Fitting a nanobody to the helices of a Xanthomonas protein

The surface this nanobody covers is mostly helical, with small alanines and greasy leucines running between polar and charged side chains. It belongs to an AMP-dependent synthetase/ligase domain-containing protein from Xanthomonas.

Target sequence: MSARFGQLLAEPHGHALRVLSATGNLHAQTLADAVARLAACLQTAGLTRVASRLDNGAGWLILDLALRLIDAVHVPLPTFFSDRQVLHALTSSGAQCVVTDAAAAAPPGTSGPLPALQQDALRCWRVAAIVE

Starting nanobody: QVQLQESGGGLVQAGGSLRLSCAASGTISNILAMGWYRQAPGKEREFVAAIISSGGTNYADSVKGRFTISRDNAKNTVYLQMNSLKPEDTAVYYCAVRRLDVEYVIIYLYWGQGTQVTVSS

Predicted complex (target, then binder):
Amino acid sequence: MSARFGQLLAEPHGHALRVLSATGNLHAQTLADAVARLAACLQTAGLTRVASRLDNGAGWLILDLALRLIDAVHVPLPTFFSDRQVLHALTSSGAQCVVTDAAAAAPPGTSGPLPALQQDALRCWRVAAIVE
Amino acid sequence: QVQLQESGGGLVQAGGSLRLSCAASGTISNILAMGWYRQAPGKEREFVAAIISSGGTNYADSVKGRFTISRDNAKNTVYLQMNSLKPEDTAVYYCAVRRLDVEYVIIYLYWGQGTQVTVSS
């Protein structure tokens, strides 16, 4: 944890990008392309309220920016939430799906994965909660 | 740092067609989306259509089926084909570009100066 990694921009996305860049995993052109591809997929699926259950990292950032691009709501779920806390958050937020990394088990309250248009390391799960 | 040059507005009778163009120049790397908004007198500016750089399109309900957005990647130009025009389509049409600034991780929104579209009955 160097001072460079701790010297962050006040803007949320500037901070996240610098941290990812300091770890050497994300180029600017790759970020823009990934954001545009995910945004198109989310838009085609008609998603306007999307939860995430993701560790901090490139996937979280790409999802956040993609949702901003299509004027959709991002509902980030802390990874330490219990299944009950997740269910409650999904119900209260009205999230239509939960995005996880591809290796994750299906989140509680989901009825199955959405279309395989998610071809990167992310997977999207339809929320089965009762309509609010 | 993005300059937008709009063209194609004008006066047309109801039922007619117009095609708007908007060319982007300057700092055009990392453009995520291009699109159109409109503002009628006494009303707020409203979304019309957008095309994401990866190809996805989106339209306001009021124009679906009548308007088509497209782009020419080689020219960094977006087009709005407006068919079956109605008097309520009368407005100033603004080109908009959303560009990712990767240094600050900000999506900036740039506007053109607008082009008048007038649909007479």
């Amino acid at each position: 944890m160097s001072a460079r990694f701790g010297q962050l921009l006040a803007e949320p996305h500037g901070h996240a990008l610098r941290v990812l860049s300091a770890t050497g995993n994300l180029h600017a052109q790759t970020l823009a392309d990934a954001v545009a591809r995910l945004a198109a997929c989310l838009q085609t699926a008609g998603l306007t309220r999307v939860a995430s259950r993701l560790d901090n990292g490139a996937g979280w950032l790409i999802l956040d920016l993609a949702l901003r691009l299509i004027d959709a709501v991002h509902v980030p779920l802390p990874t330490f939430f219990s299944d009950r806390q997740v269910l409650h958050a999904l119900t209260s937020s009205g999230a239509q799906c939960v995005v996880t990394d591809a290796a994750a088990a299906a989140p509680p309250g989901t009825s199955g994965p959405l279309p395989a248009l998610q071809q990167d390391a992310l997977r999207c799960w339809r929320v089965a909660a009762i309509v609010e | 740092q993005v300059q937008l040059q709009e063209s194609g507005g004008g006066l047309v009778q109801a039922g007619g067609s117009l095609r708007l163009s908007c060319a982007a120049s300057g700092t055009i790397s990392n453009i995520l989306a291009m699109g159109w908004y409109r503002q009628a007198p006494g009303k707020e500016r409203e979304f019309v259509a957008a095309i994401i750089s990866s190809g996805g399109t989106n339209y306001a309900d009021s124009v679906k089926g009548r308007f088509t957005i497209s782009r020419d990647n080689a020219k960094n130009t977006v087009y709005l084909q407006m068919n079956s025009l109605k008097p309520e389509d009368t407005a100033v049409y603004y080109c908009a570009v959303r560009r990712l600034d990767v240094e600050y991780v900000i999506i900036y929104l740039y506007w053109g100066q607008g082009t008048q579209v007038t649909v007479s009955s």

Structures and outcomes here are all computed, with each effect inferred by comparing how a model rates the predicted interfaces, and none is measured. Numbering runs sequentially along each chain, without an antibody scheme. Every substitution is in the binder, and each variant is built from and compared with the best design so far, the incumbent.

Problem: What do R98H and L100W do in CDR3? Arg98 touches the target's Leu69, hydrogen-bonds to its backbone and forms a salt bridge with Asp71, while Leu100 rests on the target's Leu31 and Ala32.

Solution: The predicted loss is large, and the model finds no reliable pose. Histidine may lack arginine's reach and charge, or tryptophan may be too bulky.

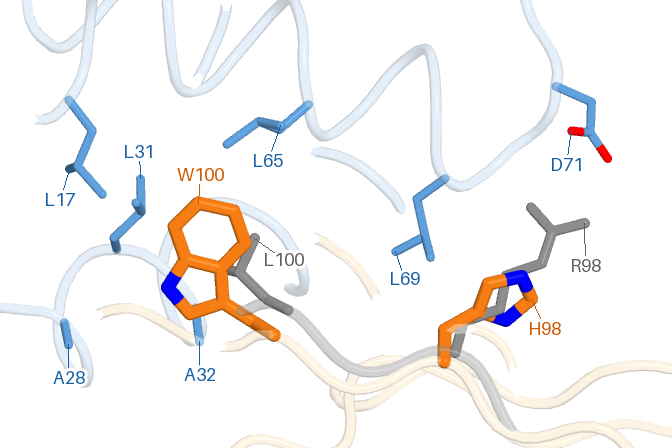
R98H and L100W overlaid on the earlier pose, with old side chains gray, new ones orange and target residues, including Leu31, Leu69 and Asp71, blue. These views use one predicted model apiece and draw its polar contacts as dashes; the text goes by what most predictions agree on, which may be fewer bonds.

Problem: How does L32F in CDR1 fare with G56L in CDR2? Leu32 nestles against the target's Ala32, Val35 and Leu69, and Gly56 grazes its Ala40 and Gln43.

Solution: Predicted binding is sharply reduced, with no convincing placement. Both substitutions add bulk, so either could crowd the helices.

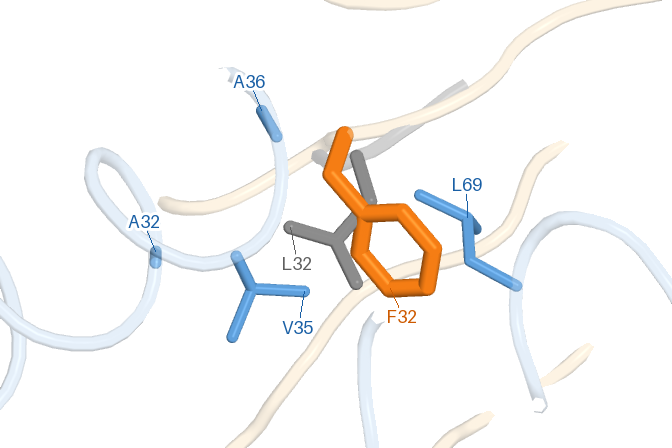
L32F overlaid on the earlier pose, beside the target's Ala32, Val35 and Leu69.

Problem: What about I52L and I106R? Ile52 in CDR2 lies on the target's Ala36 and Ala39, while Ile106 in CDR3 has no lasting contact.

Solution: Predicted binding is essentially unchanged, so the incumbent stays. The pose shifts, Leu52 meets the target's Ala39, Ala40 and Leu69, and the binder's Leu32 leaves Val35. Arg106 finds no steady partner. Leucine's similar size and greasiness probably let it stand in for isoleucine.

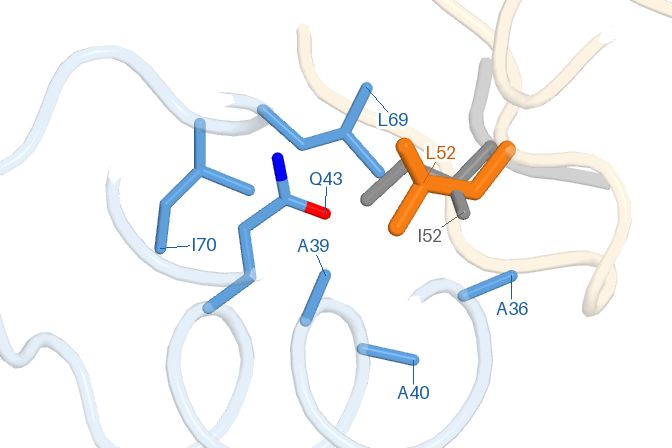
I52L among the target's Ala36, Ala39, Ala40 and Leu69.

Problem: Can R98Y and L100V take over from the arginine at the target's Leu69 and Asp71 and the leucine at its Leu31 and Ala32?

Solution: This variant badly underperforms in silico and has no trustworthy pose. Tyrosine drops the positive charge and valine has less reach, and either might matter.

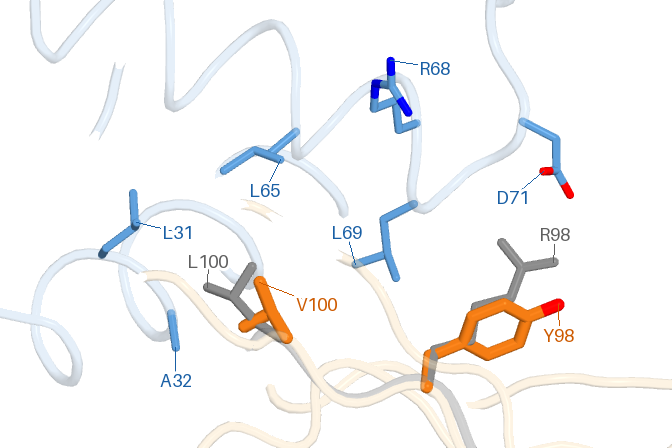
R98Y and L100V overlaid on the earlier pose, near the target's Leu31, Ala32, Leu69 and Asp71.

Problem: What follows from G56L and T57I in CDR2? Gly56 only brushes the target's Ala40 and Gln43, and Thr57 just reaches Gln43.

Solution: The model rates the variant far less likely to bind and cannot place it confidently. G56L has now appeared in two large losses, suggesting that leucine fits poorly here, though it is never tested alone.

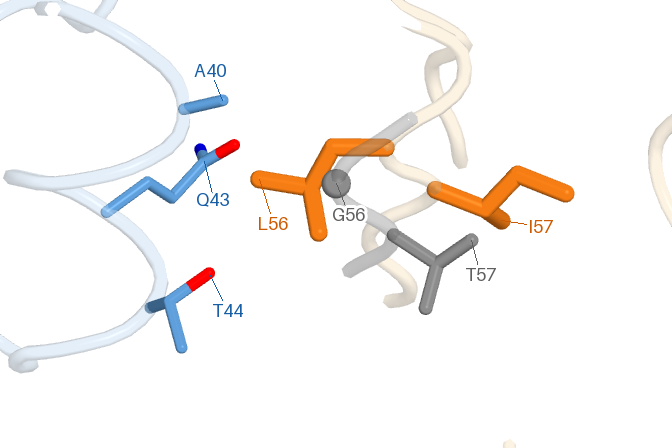
G56L and T57I beside the target's Ala40, Gln43 and Thr44.

Problem: What happens with G55Y in CDR2 and I106R in CDR3, where neither original residue holds a steady contact?

Solution: The modelled interface improves, and both substitutions are carried forward. Tyr55 hydrogen-bonds to the target's Asp33 and lies across Asp33, Ala36, Arg37 and Ala40, while Arg106 only skims Leu65. As the pose shifts, the binder's Ala33, Ile52 and Ile107 pick up Leu69, Ala40 and Arg68, respectively, while its Asn30 leaves Ala32 and Ser54 leaves Ala36. Small alanines plausibly let a ring lie close to the helix, but tyrosine's contribution is not isolated.

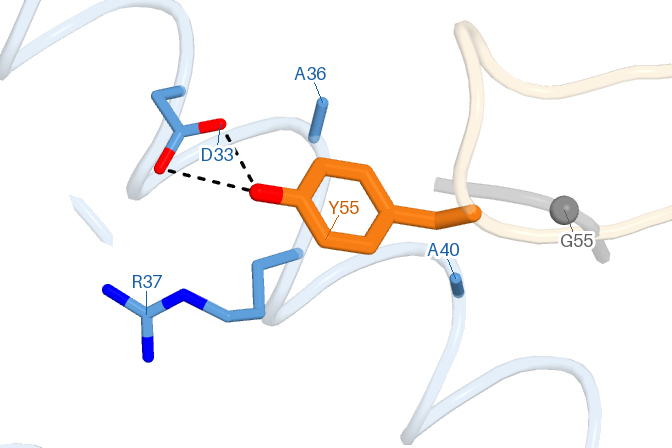
G55Y with the target's Asp33, Ala36, Arg37 and Ala40.

Problem: Do S53V in CDR2 and Y104F in CDR3 make a difference? Ser53 lightly touches the target's Ala36, and Tyr104 grazes its Leu8.

Solution: Predicted binding holds about level, and neither is kept. Val53 still only brushes Ala36 and Phe104 has no steady contact, so both positions seem peripheral.

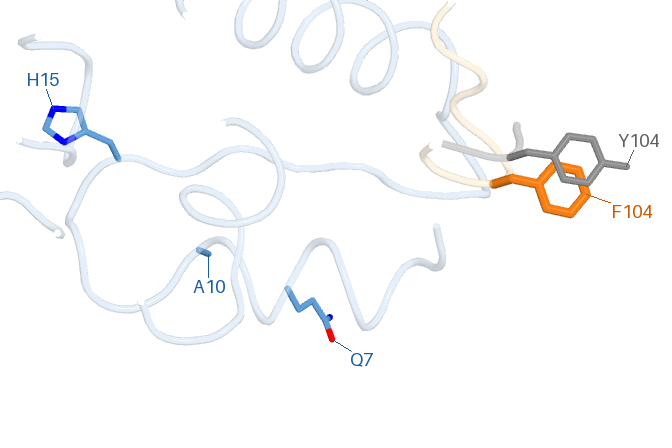
Y104F near the target's Gln7, Ala10 and His15.

Problem: What if Y104F comes with I52A instead? Tyr104 has only its faint touch on the target's Leu8, while Ile52 covers Ala36, Ala39 and Ala40.

Solution: A large predicted loss follows, with no dependable pose. Since Y104F was tolerated in the previous variant, I52A is the likely cause. Alanine facing alanines probably leaves a gap.

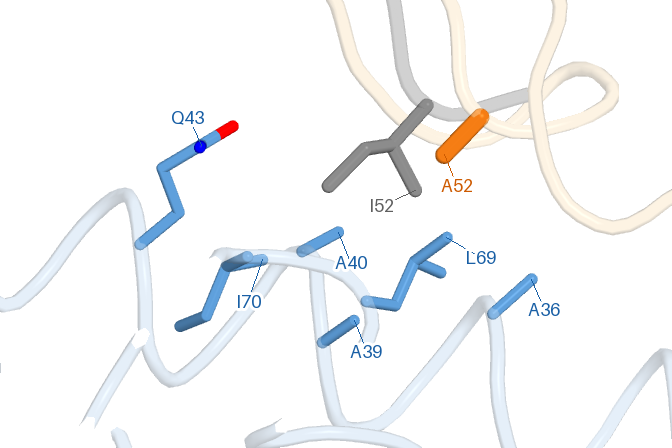
I52A facing the target's Ala36, Ala39 and Ala40.

Problem: How do L32F and R98L work together? Leu32 sits against the target's Ala32, Val35 and Leu69, and Arg98 now just leans on Leu69.

Solution: The modelled interface deteriorates severely, leaving no credible pose. The ring may crowd position 32, or leucine may lack arginine's length and polar tip. Both positions have featured in earlier losses, so the blame is unresolved.

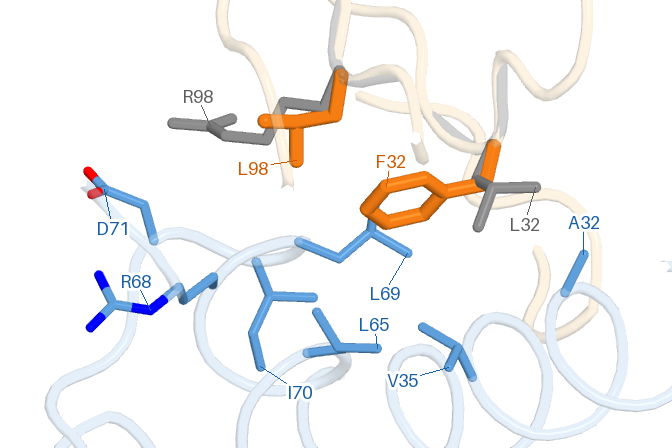
L32F and R98L overlaid on the earlier pose, near the target's Ala32, Val35 and Leu69.

Problem: What is the effect of L100F and I107V in CDR3? Leu100 contacts the target's Leu31, Ala32 and Leu65, and Ile107 contacts its Arg68 and Leu69.

Solution: Predicted binding is reduced. Both new residues keep the same partners, but the binder's Val105 loses Leu65 while its Ile52 gains Gln43. The altered shapes may fit less snugly, though the contacts offer little explanation.

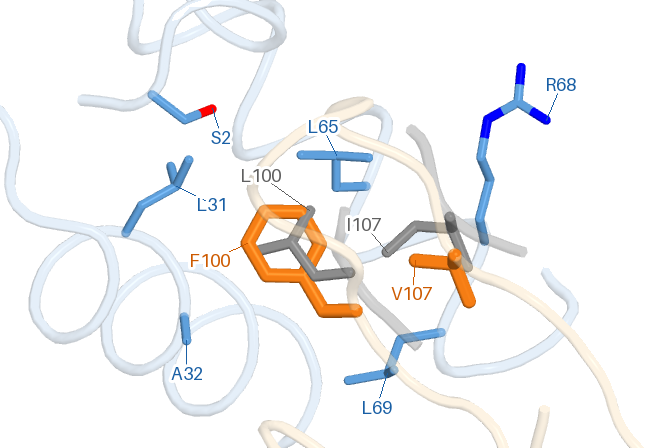
L100F and I107V with the target's Leu31, Ala32, Leu65, Arg68 and Leu69.

Problem: How does CDR3 respond to Y104P and R106P? Tyr104 and Arg106 make only glancing contact with the target's Leu8 and Leu65, respectively.

Solution: The variant underperforms in silico. Pro104 holds no steady contact, while Pro106 settles on Leu65. In the shifted pose, the binder's Asn30 regains Ala32 and Arg98 regains its backbone hydrogen bond, but its Ala33, Leu100 and Val105 lose Leu69, Leu65 and Leu61, respectively. Prolines restrict the backbone and may bend the loop off these leucines.

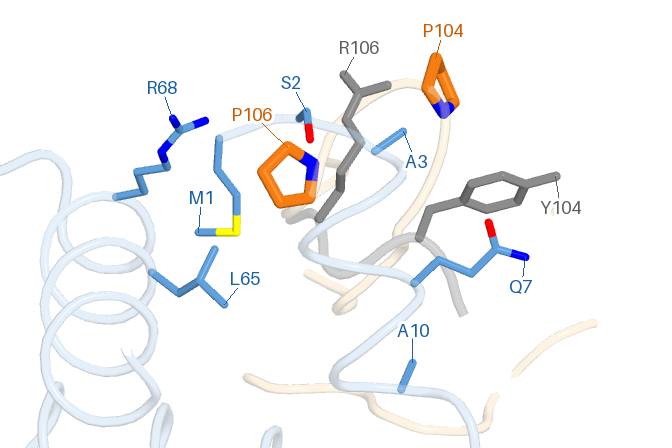
Y104P and R106P near the target's Gln7, Ala10, Leu65 and Arg68.

Problem: What comes of A33F in CDR1 and G56S in CDR2? Ala33 touches the target's Leu69, and Gly56 now has no steady partner.

Solution: The result is a predicted gain, and both join the incumbent. Phe33 stays on Leu69 and Ser56 reaches Ala40. The pose shifts, Ile52 adds the target's Gln43, Asn58 hydrogen-bonds to that glutamine, and Arg98 recovers its bond to the Leu69 backbone. The ring may cover Leu69 more fully, and serine may fit where leucine seemed too large, but their contributions cannot be separated.

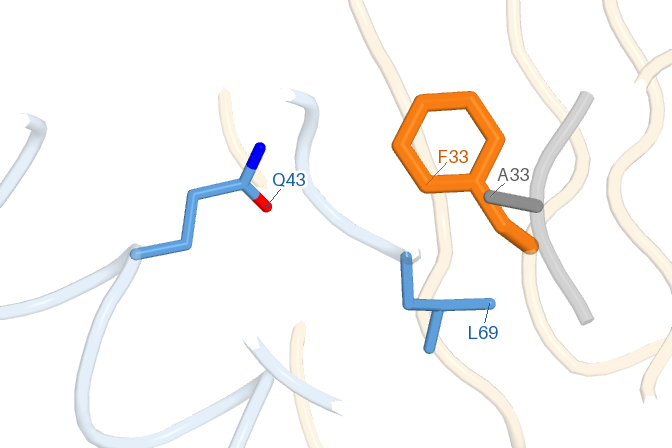
A33F with the target's Gln43 and Leu69.

Problem: Do Y108E and L109P matter, at the end of CDR3 where neither old residue steadily touches the target?

Solution: The variant outperforms the incumbent in silico and replaces it. Neither new residue makes a lasting contact, and the binder's Asn58 loses its hydrogen bond to Gln43. The contacts do not explain the gain; an effect on loop shape is only a guess.

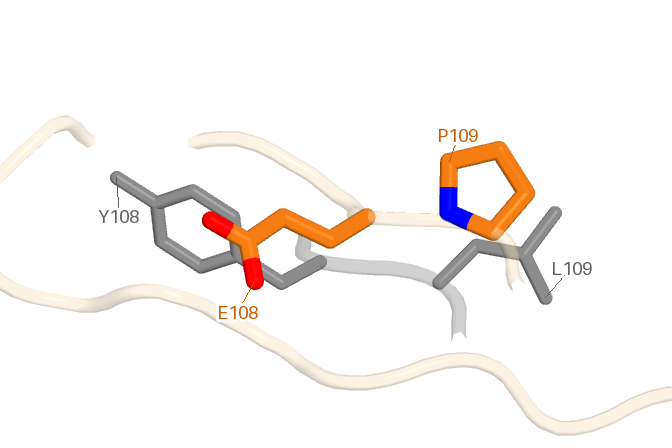
Y108E and L109P, with no target residue close enough to draw.

Problem: What do I52Q and V105M bring? Ile52 spans the target's Ala36, Ala39, Ala40 and Gln43, and Val105 in CDR3 touches its Leu61.

Solution: Predicted binding is greatly reduced. Met105 adds Leu31, but Gln52 keeps only Ala39 and Ala40, and the binder's Tyr55 loses Asp33 and Ala36. A polar amide probably suits the alanine patch poorly, though methionine may share the blame.

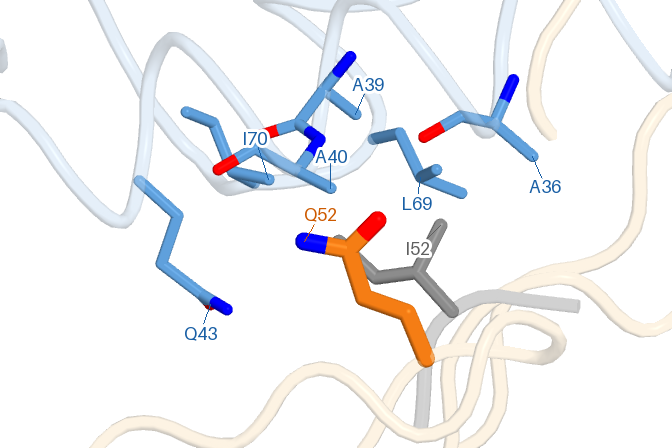
I52Q near the target's Ala36, Ala39, Ala40 and Gln43.

Problem: How do S56G and R98Y fare? Ser56 rests on the target's Ala40, and Arg98 holds Leu69 through packing and a backbone hydrogen bond.

Solution: By the model, this variant is much less likely to bind. Gly56 has no steady contact, and the binder's Asn58 loses a hydrogen bond to Thr44. Tyr98 touches Leu69 and Asp71 but hydrogen-bonds to Asp71 instead of the backbone. That trade may be a poor one, although removing serine could also cost.

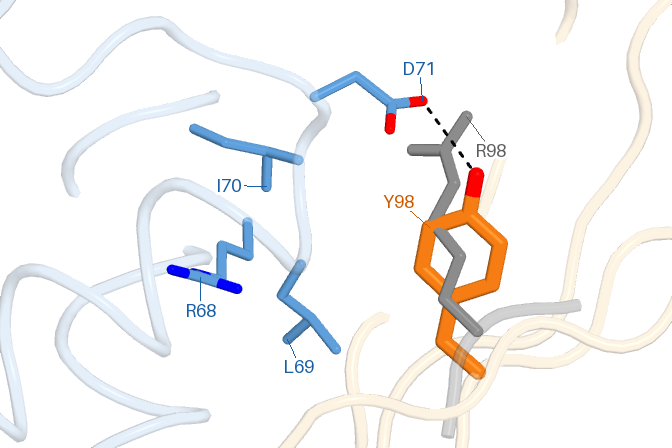
R98Y beside the target's Arg68, Leu69, Ile70 and Asp71.

Problem: What if the arginine moves along CDR3, through R98G and L100R? Arg98 grips the target's Leu69, and Leu100 lies against its Leu31, Ala32 and Leu65.

Solution: The predicted loss is large, and no reliable pose emerges. Glycine cannot supply the side-chain hydrogen bond, and arginine brings charge to a greasy patch, so both are plausible causes.

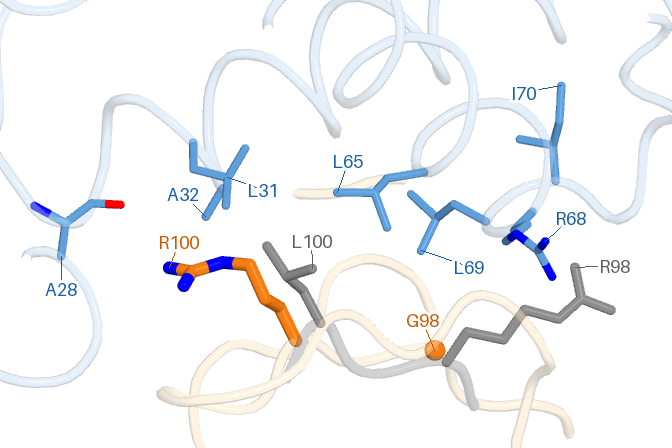
R98G and L100R overlaid on the earlier pose, near the target's Leu31, Ala32, Leu65 and Leu69.

Problem: What do F33Y and I52Y do? Phe33 contacts the target's Leu69, and Ile52 covers its Ala36, Ala39, Ala40 and Gln43.

Solution: The modelled interface deteriorates sharply. Tyr33 keeps Leu69, but in a shifted pose Tyr52 trades Ala36 and Gln43 for Leu69 and Ile70. The binder's Tyr55 again loses Asp33 and Ala36, as it did alongside I52Q. This suggests that a misfit at 52 dislodges Tyr55, without clearing the new hydroxyl at 33.

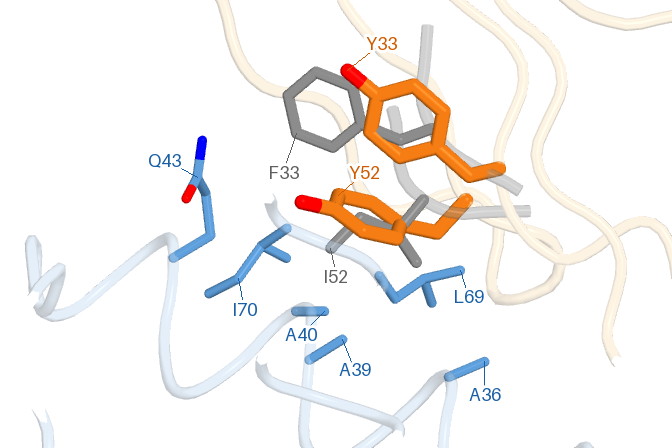
I52Y among the target's Ala36, Ala39, Ala40, Leu69 and Ile70.

The best design overall carries A33F, G55Y, G56S, I106R, Y108E and L109P. It far outperforms the start in silico, and its predicted interface is confident.

Final nanobody: QVQLQESGGGLVQAGGSLRLSCAASGTISNILFMGWYRQAPGKEREFVAAIISSYSTNYADSVKGRFTISRDNAKNTVYLQMNSLKPEDTAVYYCAVRRLDVEYVRIEPYWGQGTQVTVSS

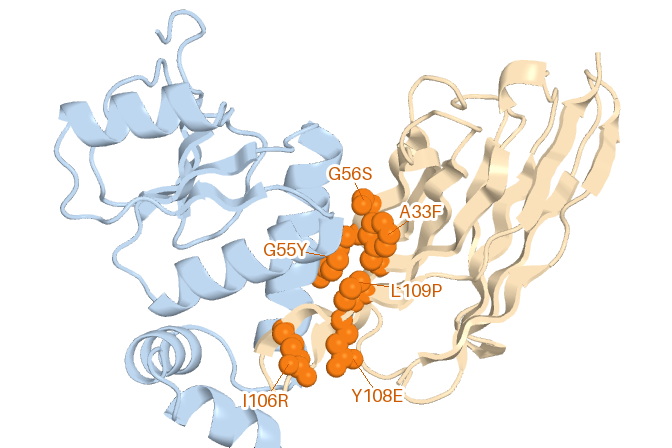
The final complex, with the target pale blue, the binder pale orange and side chains that differ from the start as orange spheres.

For this target, the predictions favor hydrophobic packing with polar contacts around it, though paired substitutions leave individual preferences tentative. The binder's Leu32, Phe33 and Ile107 gather around the target's Leu69, while Leu100 covers Leu31, Ala32 and Leu65, and Val105 meets Leu61. Position 52 wants a medium aliphatic side chain, isoleucine or leucine, against the alanines. Nearby, the favored residues are tyrosine at 55, bonding to the target's Asp33, and a small serine at 56, against Ala40.

Among the other polar contacts, the binder's Arg98 bonds to the Leu69 backbone, Asn58 bonds to Thr44, and Glu103 forms a salt bridge with Arg4, though these last two were never varied. The predictions argue against replacing Arg98 or Leu100, and against phenylalanine at 32, leucine at 56, prolines at both 104 and 106, and anything tiny, polar or bulky at 52.